Mutating a minibinder against an acyl-CoA thioesterase

The starting design is an 81-residue minibinder that lays its first strand along an exposed strand of the target, an acyl-CoA thioesterase from Alphaproteobacteria. Its helix and C-terminal loop rest against a neighbouring part of the surface.

Target sequence: MSEPFIHEIKVTWGDCDPAQIVYTGRIPNFCLDAINAFVDHHLGGGWFVQEMDNDMGMPFVSMALDFRAPVTPRHPLRCEVVPTRLGNTSITFRVTGRQDGKLNFEGTFTEVFVQASTFTKNPPPDHVRAVLEPLVRD

Starting design: SKYSEDDTPTLEVKQDEDDPNKWTVSLTIEDENGKKYVVSKDVGQDDLDLDAILEDFIEDFLKKYGINLREYPQLFNFRKR

Here is the predicted structure of the unmutated complex.
């Protein structure tokens, strides 16, 4: 079993309200950045590279996000990314954010695979499925 | 108490299965007894601005349920546009 993928984000003052709490609307963006880093790590290039080199897009289509504790700039935000389902034309990721061991948020994010040149739903290429399928943990 | 750290807010954002320009955003508060308080809004792709929508939900929760979202520390503030 592989180690879980962790993407670390430096939380800045610009991400925060005057009380030094990250604006809640930023959290989805942190999660998408972490998923893109997962793709970059496992597929040899993030979403931009996959689109340009493999004609493969991964548009976001849904999320569910539980807020457990506020995110602050006091610690790095560690985002664990795990694919939990790989369908014929879709993939679902769980993203878990932690600071100093404390759970800040937990979410699921669903993306679909498209042929980038036509923006039509299409299964991922065989080599992409071969990399992703053994990483899936439910 | 009326508000608790154990009450978990959940944000859901979904693209419509038939219309890619239609999105639904909802926020749910579930209390310790399992009772759910839900507010949702349908928006177009060009109006999908989570900070603005979450700010509107503050008023919606107060009007609909008497719930003050600003008292949930895990949600603390929404960015105003």
């Amino acid at each position: 079993m592989s180690e879980p993928f962790i993407h670390e984000i430096k939380v800045t003052w610009g991400d925060c309200d005057p009380a030094q709490i990250v604006y809640t609307g930023r959290i989805p963006n942190f999660c998408l950045d972490a998923i893109n880093a997962f793709v970059d790590h496992h597929l040899g290039g993030g979403w931009f590279v996959q689109e340009m080199d493999n004609d493969m897009g991964m548009p976001f289509v849904s999320m569910a996000l539980d807020f457990r504790a506020p995110v602050t700039p006091r610690h790095p935000l560690r985002c664990e990314v795990v694919p939990t389902r790989l369908g014929n034309t879709s993939i679902t990721f769980r993203v878990t954010g932690r600071q100093d061991g404390k759970l800040n948020f937990e979410g699921t994010f669903t993306e679909v695979f498209v042929q980038a040149s036509t923006f039509t739903k299409n299964p991922p290429p065989d080599h992409v499925r071969a990399v992703l399928e053994p990483l899936v943990r439910d | 108490s009326k508000y608790s750290e154990d009450d978990t807010p959940t944000l859901e954002v979904k693209q419509d299965e038939d219309d890619p320009n239609k999105w639904t955003v909802s926020l749910t508060i579930e209390d310790e007894n399992g009772k759910k308080y839900v507010v949702s809004k349908d928006v177009g792709q060009d109006d999908l601005d989570l900070d603005a929508i979450l700010e509107d939900f503050i008023e919606d929760f107060l009007k609909k349920y008497g719930i003050n979202l600003r008292e949930y520390p895990q949600l603390f503030n929404f960015r105003k546009r």

Binder residues P9, L11, V13 and Q15 form backbone hydrogen bonds with target F67, L65, M63 and V61, respectively. All structures here are computed, and each change in binding reflects how a model rates the predicted interface, with nothing measured. Mutated positions always belong to the binder.

Q15->R changes a residue that pairs with and packs against target V61. The mutant is about as good a predicted binder as the start. Arginine keeps both interactions, probably because the pairing uses the backbone and either side chain is long enough to lie against valine.

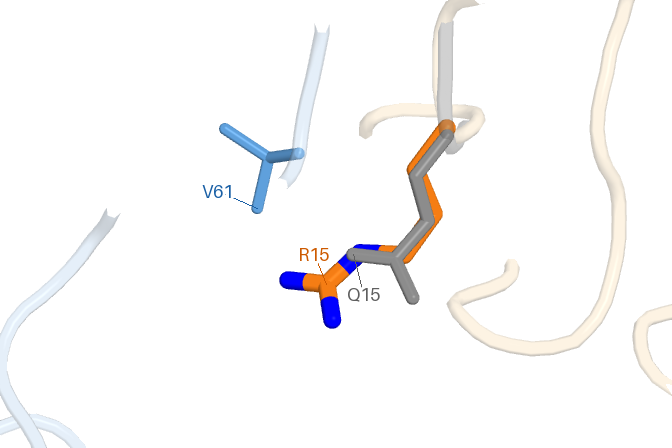
Q15->R beside target V61, with the old side chain gray, the new one orange and target residues blue. In every panel, a dashed line is a polar contact in that particular model; the text follows the consensus of the predictions, so the two can differ.

E12->T shortens a side chain that rests on target A64. Predicted binding is essentially unchanged. Threonine only grazes target M63 and A64, so the glutamate's packing seems to add little.

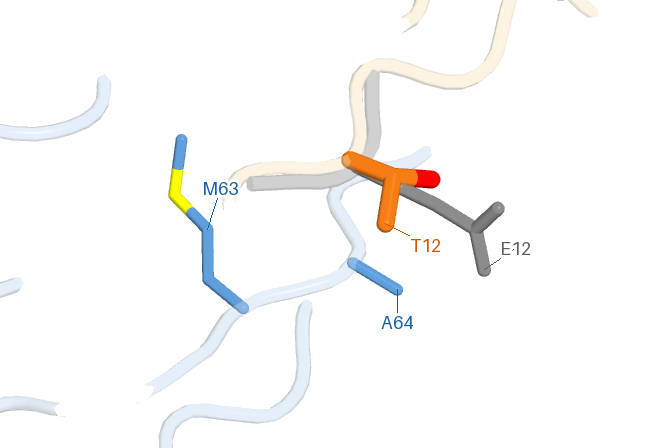
E12->T with target M63 and A64.

In L54->A/P73->A/L75->V, the original L54 packs on target T24, P73 brushes target P70, and L75 covers target F67 while its backbone hydrogen bonds to target T24. This is a poorer predicted binder. A54 has no steady contact, A73 just reaches target I21, and V75 moves to target R68 and A69. Binder Q74 and F76 also lose their packing. Smaller side chains may leave this face underfilled, though no single mutation can be blamed.

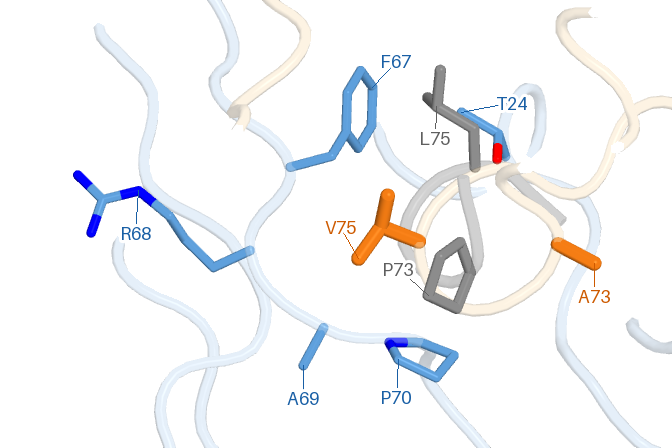
L75->V and P73->A with target T24, F67, R68, A69 and P70.

L11->A/L50->A/D51->E replaces the leucines on target F67 and P28, along with an aspartate that hydrogen bonds to the backbone of target G25. The result is a poorer predicted binder. A11 keeps its pairing and still touches target F67, A50 shifts to target G25, and E51 loses the hydrogen bond. Trimming both leucines plausibly costs buried nonpolar surface.

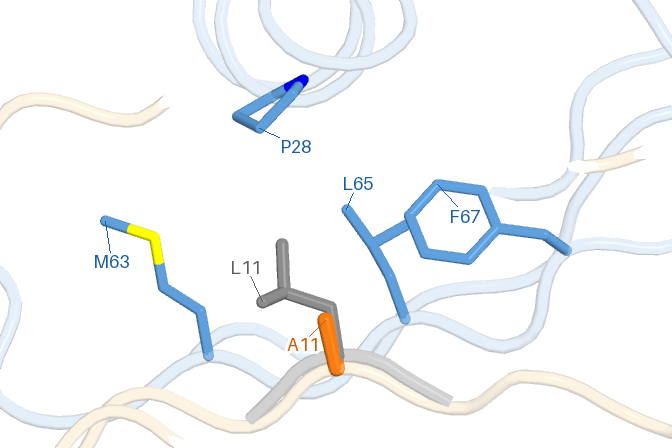
L11->A with target P28, M63, L65 and F67.

P9->D/E12->S/L50->A alters residues that pack on target F67, A64 and P28, respectively. It is a far poorer predicted binder. D9 keeps its backbone bond but stops packing, S12 makes only glancing contact, and A50 again sits on target G25. Binder Q74 and L75 also come off target F67. A charge beside that aromatic ring could be unfavorable, but the shortened L50 may contribute too.

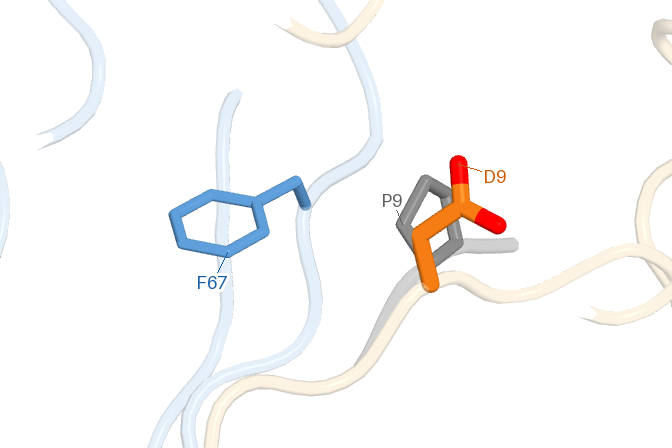
P9->D beside target F67.

W23->Y/D51->E/Q74->F changes the tryptophan on target F60 and V61, the aspartate bonded to target G25, and the glutamine on target F67 and R68. This mutant is a poorer predicted binder. Y23 trades packing for a hydrogen bond to the backbone of target F60, E51 merely packs on target G25, and F74 moves to target P70. Lost cover over the target's phenylalanines is one possible cause.

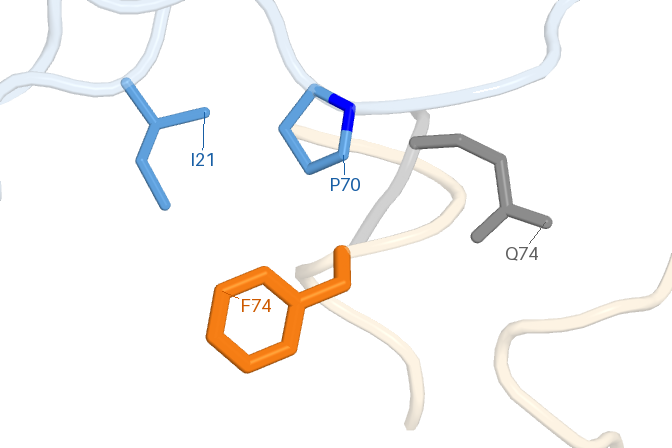
Q74->F with target I21 and P70, the old binder laid onto the new pose.

With L11->Q/Q15->M/Q74->F, the residues replaced are those paired with target L65 and V61, plus the glutamine on target F67 and R68. A far poorer predicted binder results. The pose shifts: Q11 and F74 have no steady contacts, M15 lands on target V112, and the backbone pairing at 11 and 15 is gone. A polar group in the leucine's nonpolar site may be disruptive, although it is not tested alone.

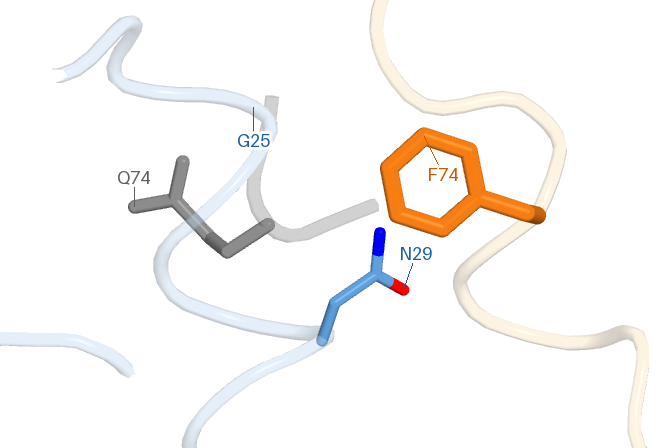
Q74->F with target G25 and N29, the old binder laid onto the new pose.

R79->Q removes a positive charge that lies on target Y23, close to the likewise positive target R26. As a predicted binder, the mutant is on a par with the start. Q79 hydrogen bonds to target Y23 through backbone, while binder N77 loses its bonds to target T24. Any relief of repulsion is apparently small or offset.

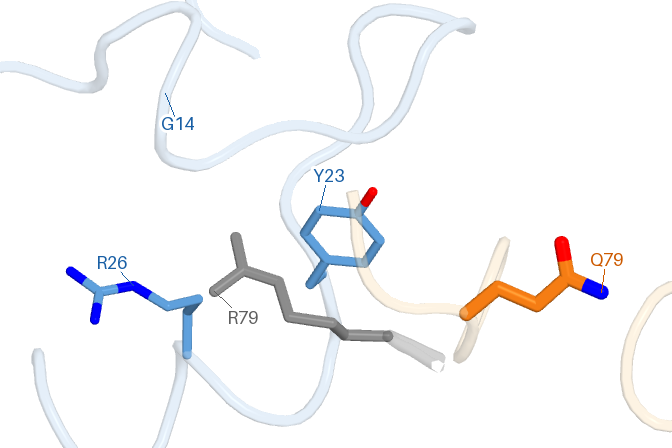
R79->Q with target G14, Y23 and R26.

T10->D replaces a threonine that hydrogen bonds to target D66. That makes a poorer predicted binder. The bond disappears and D10 hardly touches the target strand. The likely problem is putting one carboxylate next to another.

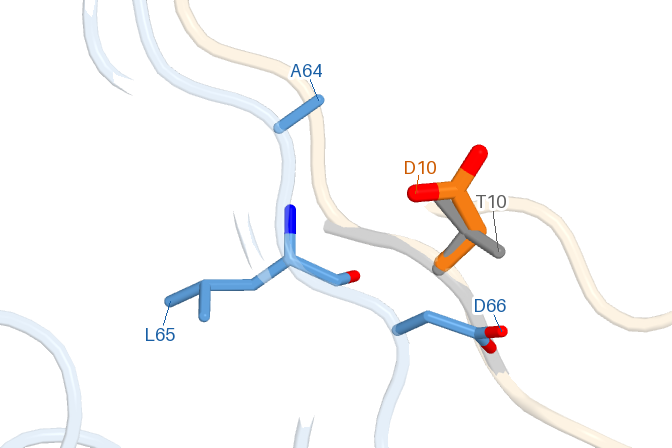
T10->D with target A64, L65 and D66.

E12->F/L54->H/F76->L changes residues resting on target A64, T24 and I21, respectively. It comes out an equally good predicted binder, more or less. F12 and L76 keep their predecessors' partners, while H54 only skims target T24. These positions seem to allow some variety, unless the effects cancel.

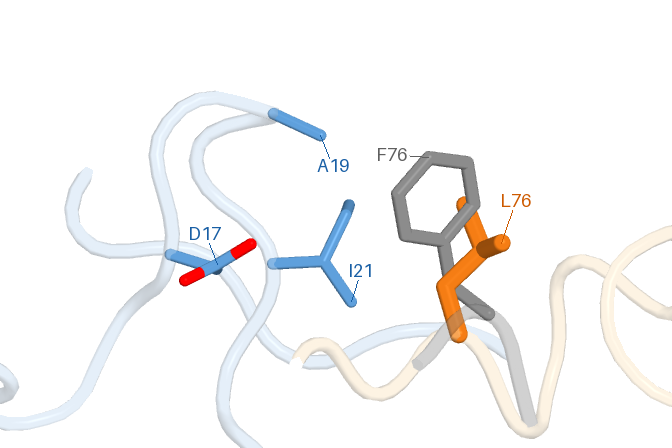
F76->L with target D17, A19 and I21.

L11->F/W23->I/F78->V swaps the hydrophobic residues on target F67, on target F60 and V61, and on target T24. The combination is a poorer predicted binder. F11 preserves the leucine's contacts, but neither I23 nor V78 touches the target steadily. As with tyrosine, the smaller residue at 23 fails to reproduce the tryptophan's packing, which may explain part of the drop.

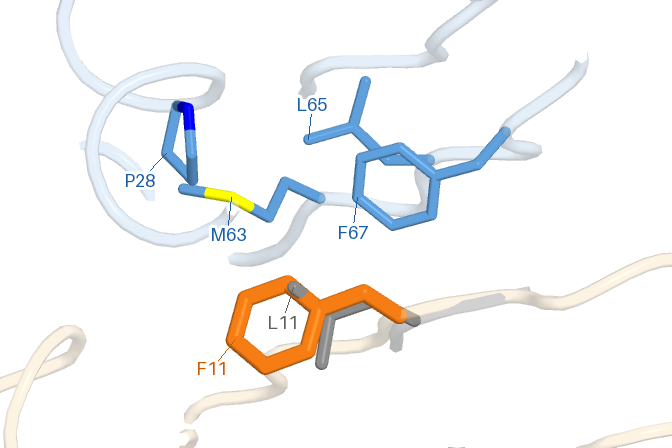
L11->F with target P28, M63, L65 and F67.

F78->L on its own replaces the ring lying on target T24. The mutant is neither a better nor a poorer predicted binder. Leucine packs in the same place, suggesting that aromaticity is unnecessary here.

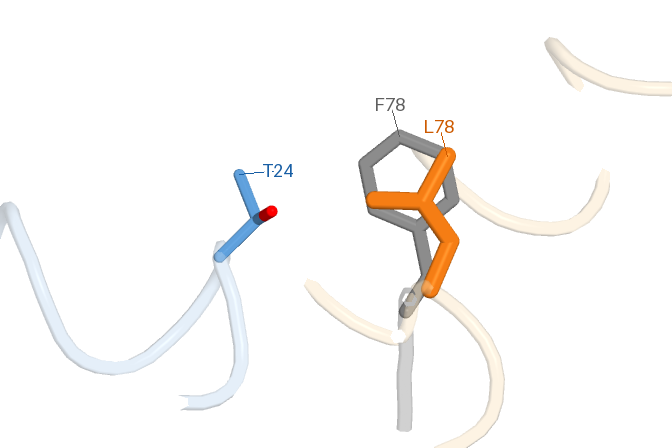
F78->L beside target T24.

T10->M/N77->R/F78->I changes the threonine bonded to target D66, the asparagine that touches target D17 and bonds to target T24, and the phenylalanine on target T24. Predicted binding stays about level. M10 packs on target D66, so a hydrogen bond there appears optional. R77 gains a salt bridge with target D17 and packing on target I21 and Y23, while I78 makes little contact. Binder Q74 and L75 leave target F67, perhaps cancelling those gains.

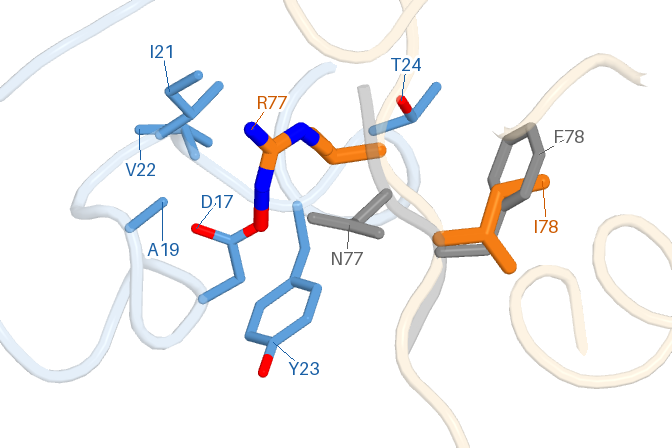
N77->R and F78->I with target D17, A19, I21, V22, Y23 and T24.

D51->E/Q74->M/R79->Y acts on the contacts with target G25, with target F67 and R68, and with target Y23. It is a comparable predicted binder. E51 packs on target G25 without the hydrogen bond, and Y79 grazes target P18. M74 keeps the glutamine's partners and adds target A69, so a flexible chain may fit here more easily than phenylalanine.

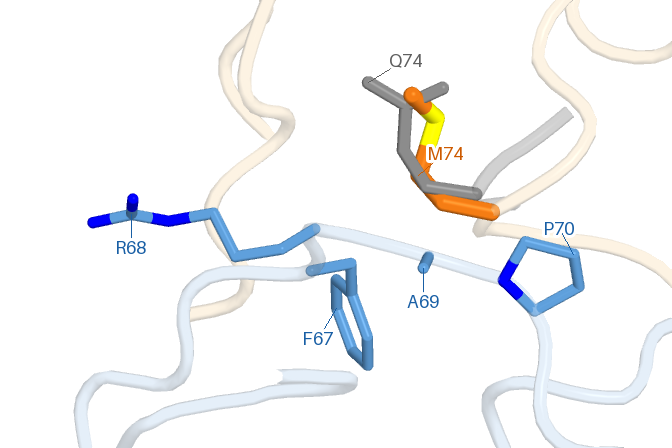
Q74->M with target F67, R68, A69 and P70.

L11->A, this time alone, shortens the leucine that pairs with target L65 and packs on target F67. The mutant is a poorer predicted binder. Alanine retains both contacts, and binder D51 even gains a salt bridge with target R26. The leucine's bulk probably matters, since a methyl group can touch the ring without filling the space beside it.

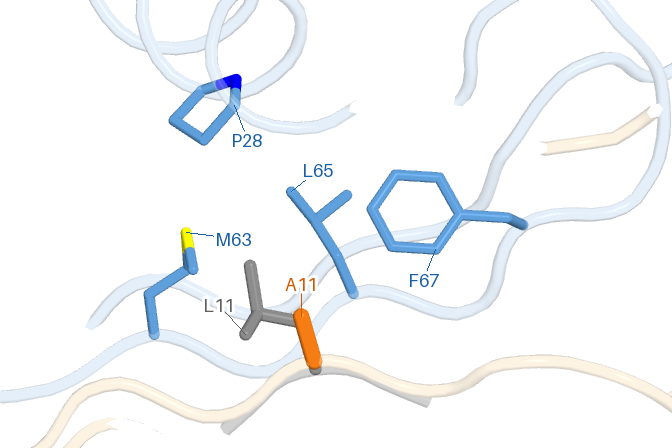
L11->A with target P28, M63, L65 and F67.

P9->V replaces the proline that pairs with and packs on target F67. This is a better predicted binder, and it takes over from the start as the best design so far. V9 keeps the backbone bond but loses the packing, and binder T8 and N77 lose contacts too, so the contacts don't explain the gain. Valine favors strands and has the backbone NH that proline lacks, which may steady this end of the strand without the charge aspartate brings.

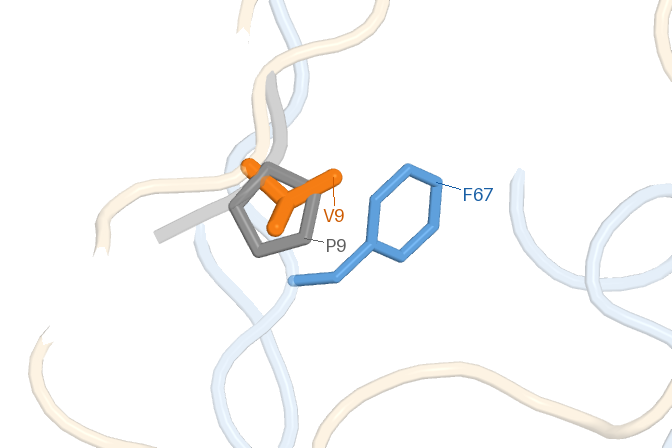
P9->V beside target F67.

D51->G/N77->D/F78->N is made on the V9 design, where the old residues only lightly touch target G25, I21 and Y23, respectively. It is a better predicted binder and is carried forward. G51 grazes target V22 and G25, D77 grazes target P70, and N78 has no steady contact. The new packing is elsewhere: binder E55 and I58 meet target I21, and binder F76 reaches target A19. The mutations may together let the helix and loop settle around that isoleucine, but their separate effects are unknown.

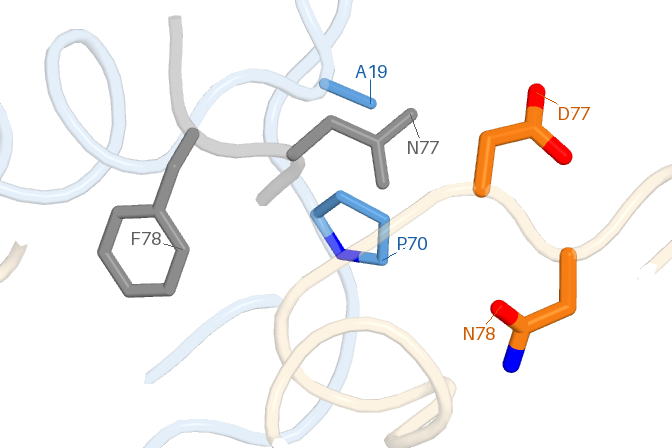
N77->D and F78->N with target A19 and P70, the old binder laid onto the new pose.

The best design overall is P9->V/D51->G/N77->D/F78->N, a far better predicted binder than the start, with a confidently modelled interface.

Final design: SKYSEDDTVTLEVKQDEDDPNKWTVSLTIEDENGKKYVVSKDVGQDDLDLGAILEDFIEDFLKKYGINLREYPQLFDNRKR

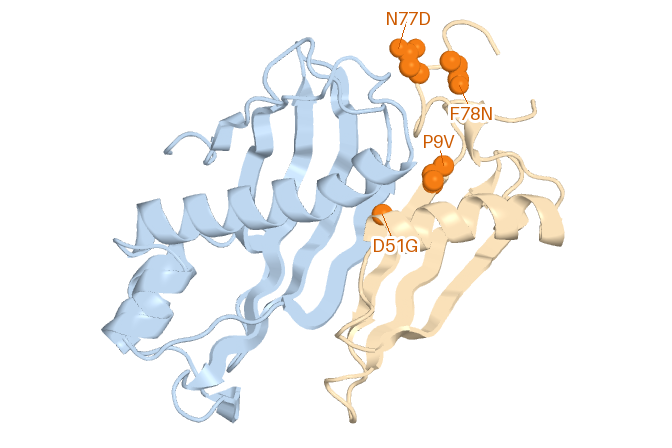
The whole final complex, target pale blue and binder pale orange, with side chains that differ from the start as orange spheres.

For this target, the predictions favor a strand whose positions 9, 11, 13 and 15 pair with target F67, L65, M63 and V61. On the binder, they prefer valine at 9, an uncharged residue at 10 and leucine at 11, while 12 and 15 allow some variety. Binder Q74 and L75 help cover target F67, and binder L54, E55, I58 and F76 gather around target I21. Keeping binder W23 on target F60 and V61 and binder L50 on target P28 looks prudent, though both were changed only in combinations. Direct contacts from binder 51, 77 and 78 appear dispensable.

The predictions argue against an acid facing target D66 and against shrinking binder L11. With less certainty, they also disfavor a charge at binder position 9, a polar residue at 11 and phenylalanine at 74.